Student: The target is a DinB-like domain-containing protein from Actinomycetes.

Target sequence: MSNDLTRRLAEQLDWHWAHQLRPRLAGLTDDEYFWEPVPDCWTVHRDGTVDFAYPPPTPEPVTTIAWRLAHLIVGVLGARTHSHFGGPPADYGTWNYALDAESALAQLDEAYAGWITGVRGLDDADLTKPCGPAEGPYAAEPMTALVLHINREMIHHGAEIALLRDLFAHTKEN

Starting minibinder sequence: SLFAKGGGFWSDFAWELFKGLANLLRRLKKEDPEGNAKKIADAERAMEAILDGFTPEQRAKAEAYLENTLAQ

This is the structural model for those sequences.
Amino acid sequence: MSNDLTRRLAEQLDWHWAHQLRPRLAGLTDDEYFWEPVPDCWTVHRDGTVDFAYPPPTPEPVTTIAWRLAHLIVGVLGARTHSHFGGPPADYGTWNYALDAESALAQLDEAYAGWITGVRGLDDADLTKPCGPAEGPYAAEPMTALVLHINREMIHHGAEIALLRDLFAHTKEN
Amino acid sequence: SLFAKGGGFWSDFAWELFKGLANLLRRLKKEDPEGNAKKIADAERAMEAILDGFTPEQRAKAEAYLENTLAQ
């Protein structure tokens, strides 16, 4: 009918994307992308491998911008777009991890476009339905809960990436 | 809720990793179960560690997902 809730959920994310997350990534350099502010960060390595361990070590590692972008591209946006809206396959095990910032931003832009288009294609009735078996342990949760989760993940990690860029700019010599 | 204790990054990462490992396990078993025995065992060990982080109800749903994936 009105689809007012669907529109508001999409607007929350897209406003954040257009005015905060994506502009804060403008001009991202490879030095920033791979920067490890402390020892033993989890990152995407230049040979295309990515750090992980399950369970994670304690304390949990600091992650680089490369790693955080990979999480957004693959787990948050890409895999969910594939499962729910018919986008291309994405999973951590087979992903072609970007080895430079420009390529990572292209992957992010594509993954975001797929997700936001899919959300805008929902109506308010869709939001009340279970999100389904692709969400495994969470399959009975309403689609609204998944959409809210994706919004939260994008905002949360976007802010972390922006802070890492600020720290990089302010902790480099000269 | 969908994103209760341990929610956010690690909860979301664990589930998507589990799905990727399930697909890997299916491929390894179809291609060469004897030649891939070590890789299969390593994947199963990682998946068990993820399952240990779920409630019993969540674990049962994740195991059903794995069963369905392996049947493909």

Tutor: However plausible they seem, the structures and binding effects here are predictions, not measurements.

Student: What does E16D/F54V do to the binder?

Tutor: Binder E16, in helix 1, lies against target G75 and Y92 and forms a salt bridge with R80, while loop residue F54 rests on target P137. This variant is predicted to bind worse, so the starting design remains our template, the best design so far. The pose shifts, and D16 keeps only the salt bridge while V54 loses P137. Both shorter side chains give up packing, but either could be responsible.

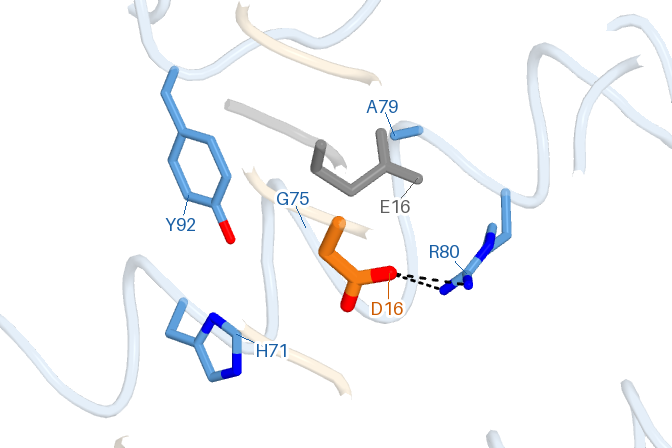
E16D is shown near target G75, R80 and Y92, with the old side chain gray, the new one orange and target residues blue. Dashes in these pictures mark polar contacts in a single prediction; the discussion ignores those that don't recur across predictions.

Student: What about F9Y/D12E?

Tutor: Both sit in helix 1. F9 touches target W67, while D12 pairs with target R80 and hydrogen-bonds to H149, close to the like-charged E153. The pair is predicted to be neutral and is not kept. Y9 only grazes the target. E12 preserves both polar links and adds a hydrogen bond to the backbone of target V76, suggesting room for a longer acid.

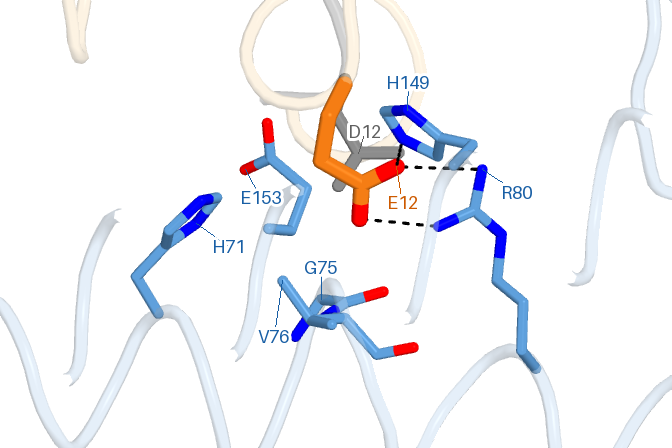
D12E is shown among target V76, R80, H149 and E153.

Student: And D12N/G20Y?

Tutor: D12 has those links to target R80 and H149, and G20, further along helix 1, just brushes target D91. By the model, this variant is about as likely to bind as the template, which stays. In a shifted pose, N12 hydrogen-bonds to target R80 and the G75 backbone, while Y20 meets target F52 and G93. Hydrogen bonding may substitute for charge at position 12, though the mutations could offset each other.

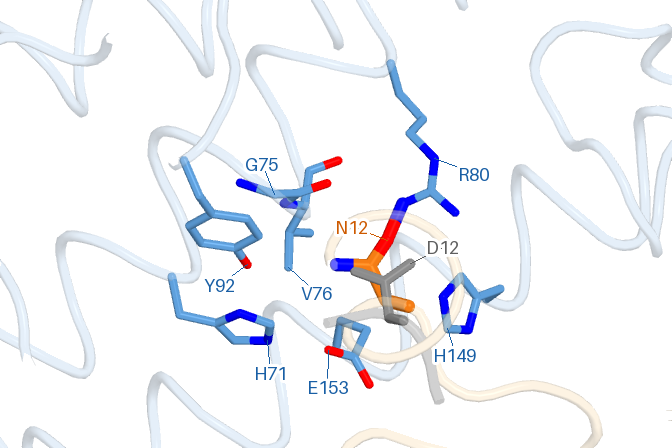
D12N appears beside target G75, R80, H149 and E153.

Student: How does F9L fare?

Tutor: It replaces the ring that touches target W67, and is predicted to be tolerated, without displacing the template. L9 finds no lasting partner, so that ring contact seems dispensable.

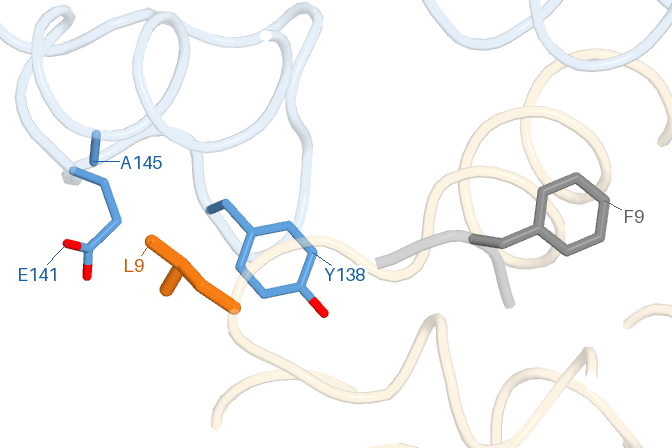
F9L is shown near target Y138, E141 and A145, with the old binder overlaid on the new pose.

Student: What happens with F13I?

Tutor: F13, in helix 1, sits against target W67 and Y92. The prediction is neutral, and the template stands. I13 contacts target F52, W67 and H71, so a branched hydrophobic side chain can apparently serve this aromatic patch too.

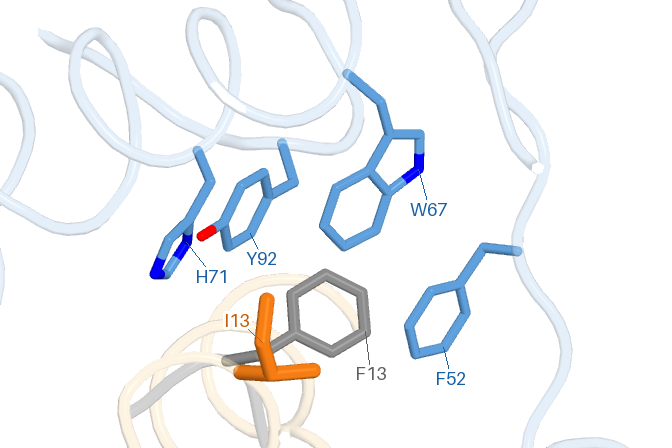
F13I is shown with target F52, W67, H71 and Y92.

Student: And S1K?

Tutor: S1, at the binder's N-terminus, has no stable contact with the target. The variant is predicted to bind about equally well and is set aside. The pose moves, and K1 only skims target E160, probably too loosely for a useful charge pair.

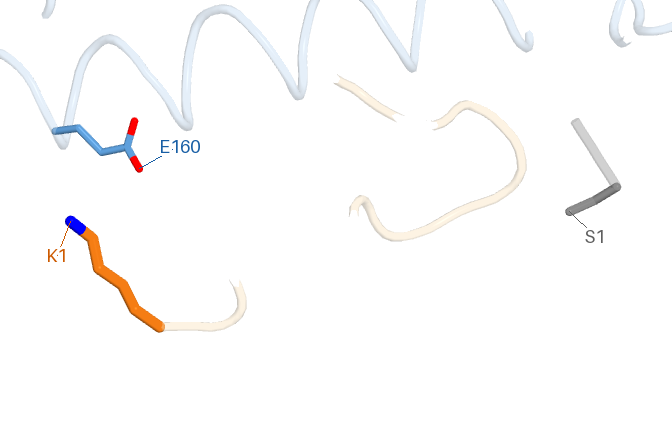
S1K appears near target E160, with the old binder superimposed on the new pose.

Student: What does W15Q do?

Tutor: W15, in helix 1, covers target E135, G136 and P137 and hydrogen-bonds to the A134 backbone. Glutamine is predicted to be tolerated, though the template keeps tryptophan. Q15 retains only P137, and binder A49, F54 and K61 lose their target contacts. The contacts don't explain why these losses cost so little.

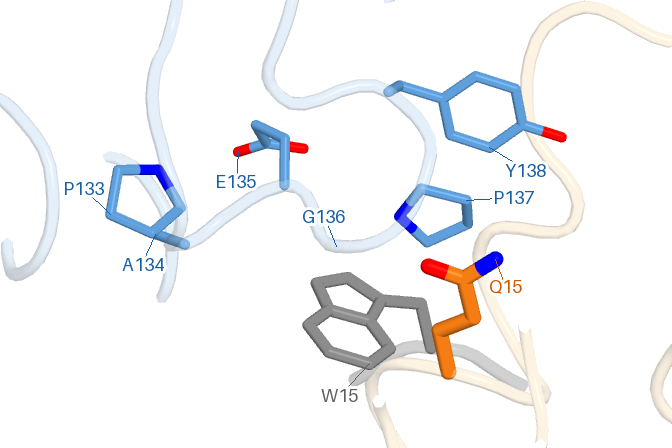
W15Q is shown along the target loop from P133 to Y138.

Student: How about F54Y?

Tutor: Binder F54 rests on target P137 from the loop after helix 2. This mutation is predicted to be beneficial, and the variant becomes the template. Tyrosine keeps the proline contact, while binder W10 gains contacts with target C131, E135 and Y138. Aromatic rings stack well on proline, and the benefit may come from better seating against this loop, since no hydrogen bond to the target appears for the new hydroxyl.

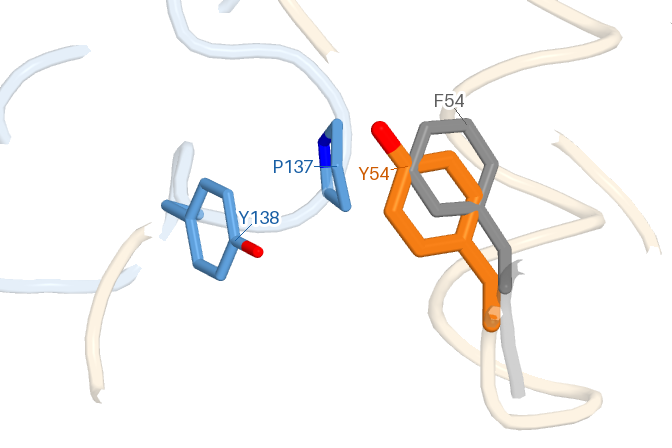
Binder F54Y is shown beside target P137 and Y138.

Student: What does A46Q do on that template?

Tutor: A46, in helix 2, scarcely reaches the target's Y54. With glutamine the design is more likely to bind, by the model, so A46Q joins F54Y in the template. Q46 hydrogen-bonds to the backbone of target Y54. Its longer, polar side chain probably spans a gap that alanine cannot.

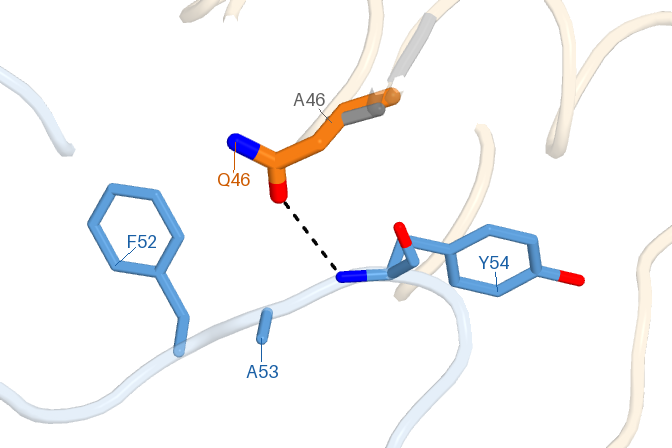
A46Q is shown with target F52, A53 and Y54.

Student: And G20L?

Tutor: G20 makes only glancing contact with target D91. Leucine is predicted to be deleterious and is dropped. L20 lies against target F52, Y92 and G93, but binder N23 loses its hydrogen bond to target D91, and binder Y65 leaves target A134. Those losses may outweigh the new packing. Size alone is a doubtful explanation, since tyrosine is tolerated here alongside D12N.

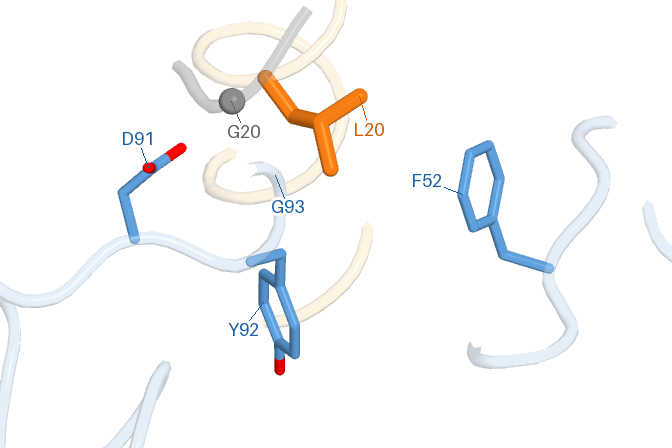
G20L appears among target F52, D91, Y92 and G93.

Student: What about F9H?

Tutor: In the current template, F9 lies against target Y138, E141 and A145. Histidine is predicted to be neutral, leaving the template unchanged. H9 holds no consistent contact, again suggesting that this position contributes little.

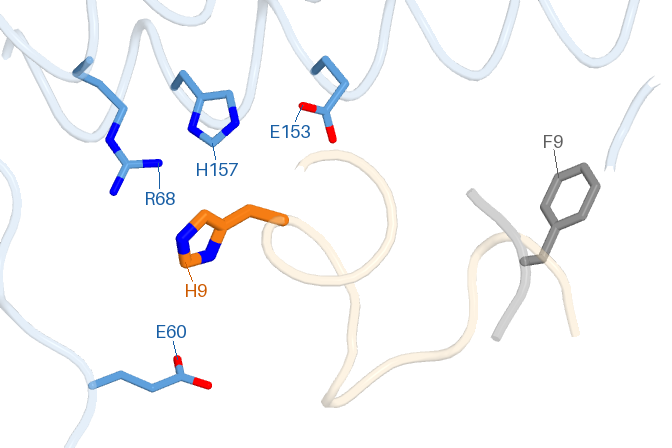
F9H is shown with target E60, R68, E153 and H157, the old binder overlaid on the new pose.

Student: How does F3Q/D12F compare?

Tutor: F3, in the binder's opening loop, touches target W42, P56, E60 and P61 in this template, and D12 bonds with target R80 and H149. The model makes this variant less likely to bind, so it is not kept. The binder shifts, Q3 has no lasting partner, and F12 merely leans on H149. Losing the polar links is a plausible cause, though the lost F3 packing may also matter.

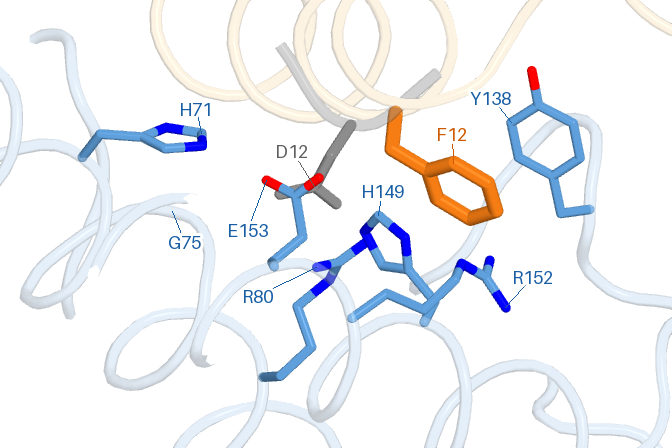
D12F is shown near target R80, H149, R152 and E153.

Student: And K19M?

Tutor: K19, in helix 1, sits near target R80, another positive charge. Methionine is predicted to bind no better or worse, so lysine stays. M19 lightly touches target A79, R80 and A134. Any relief from repulsion may be cancelled elsewhere, as binder F13 loses target F52 and binder N23 loses its bond to target D91.

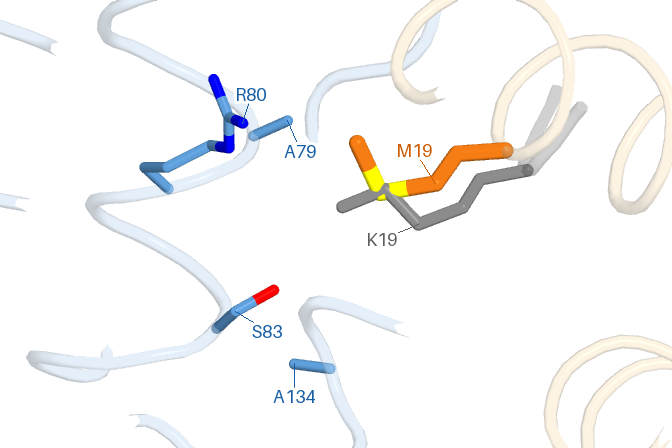
K19M appears beside target A79, R80, S83 and A134.

Student: What comes of D12L/F13L?

Tutor: D12 links to target R80 and H149, and F13 nestles against target W42, F52 and W67. Together the mutations are predicted to be damaging, and the template is retained. L12 touches H149 but cannot make aspartate's polar bonds, while L13 hardly reaches target W67, H71 and Y92. Both losses could contribute, and this variant cannot separate them.

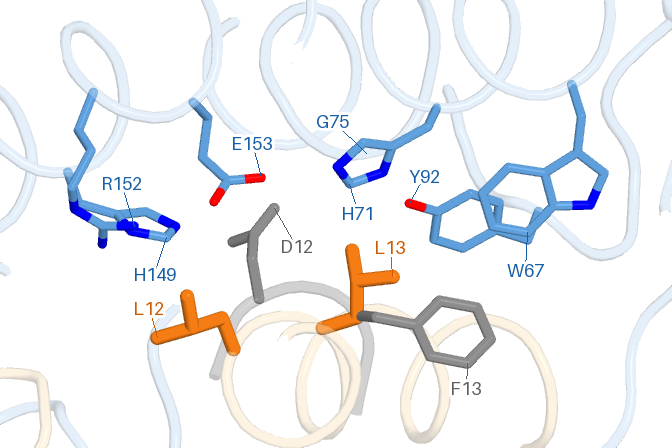
D12L/F13L is shown with target W67, H71, Y92 and H149.

Student: What about G20S/K61G?

Tutor: G20 brushes target D91, and K61, in helix 3, lies on target P137. This variant is predicted to bind better, and both mutations enter the template. S20 sits against target Y92 and hydrogen-bonds to its backbone, while G61 barely reaches the target. Binder W15 gains target Y138 but loses its bond to A134. Serine's new hydrogen bond is an appealing explanation, but neither mutation is seen alone.

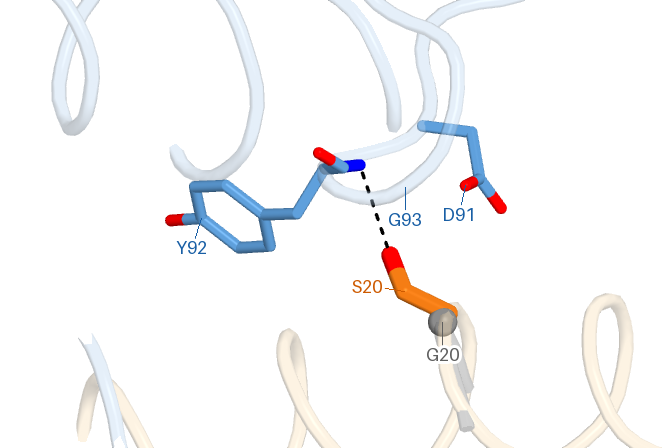
G20S is shown beside target D91, Y92 and G93.

Student: And R27Q?

Tutor: R27, in helix 1, only skirts target D91 and T94. The mutation is predicted to be neutral and is not carried forward. Q27 makes no steady contact, as might be expected at the edge of the interface.

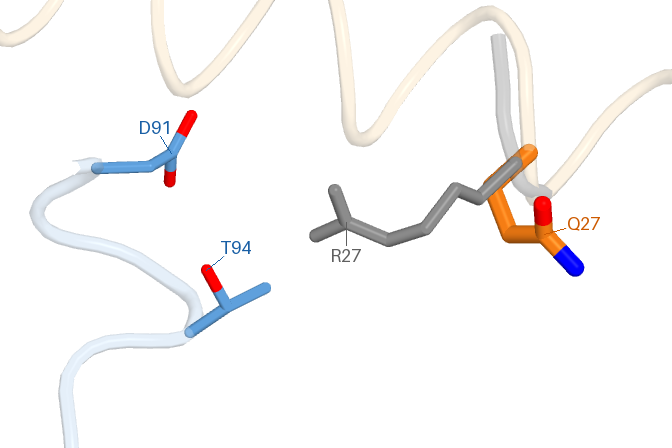
R27Q appears with target D91 and T94.

Student: What does L2D do?

Tutor: L2, in the opening loop, has no settled target partner in this template. By the model, binding is about as likely with aspartate, so the template holds. D2 touches target Y138, and binder F3 and F9 pick up contacts too. This end of the binder changes partners between variants, which may be why extra contacts bring no clear gain.

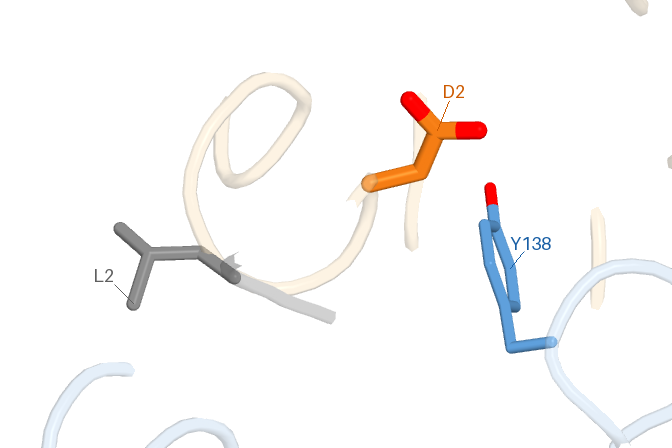
L2D is shown near target Y138, with the old binder superimposed on the new pose.

Student: Which design is best overall?

Tutor: The one carrying G20S/A46Q/F54Y/K61G, which is predicted to bind far better than the start.

Its sequence is: SLFAKGGGFWSDFAWELFKSLANLLRRLKKEDPEGNAKKIADAERQMEAILDGYTPEQRAGAEAYLENTLAQ

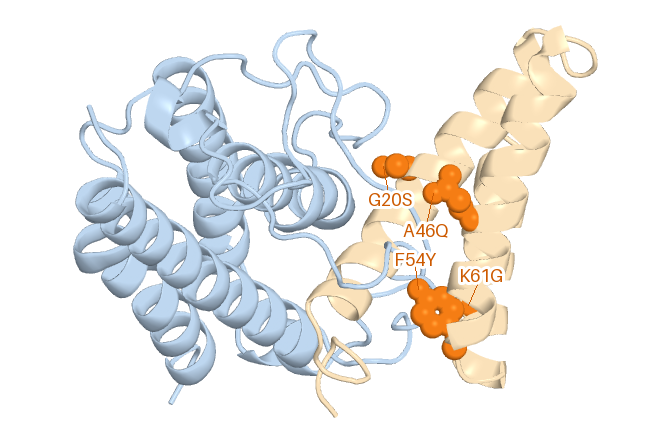
The whole final complex shows the target in pale blue and the binder in pale orange, with side chains that differ from the start as orange spheres.

Student: So what does this target want from a binder?

Tutor: The predictions favor a helix 1 that combines hydrophobic packing with polar links. Binder F13 and L17 meet the aromatic patch around target F52, with isoleucine tolerated at 13. Binder E16 both packs and pairs with target R80. Position 12, beside target H149, appears to suit aspartate, glutamate or asparagine.

Around that core, the predictions favor hydrogen bonds to the target's loop backbones, from binder Q46 to target Y54 and from binder S20, in company with G61, to target Y92. They also favor tyrosine at binder position 54, against target P137.

The mutations they argue against are G20L and the pairs E16D/F54V, F3Q/D12F and D12L/F13L, which suggests caution about shortening packed side chains or making position 12 hydrophobic. The substitutions at binder positions 1, 2, 9, 15, 19 and 27 make little predicted difference.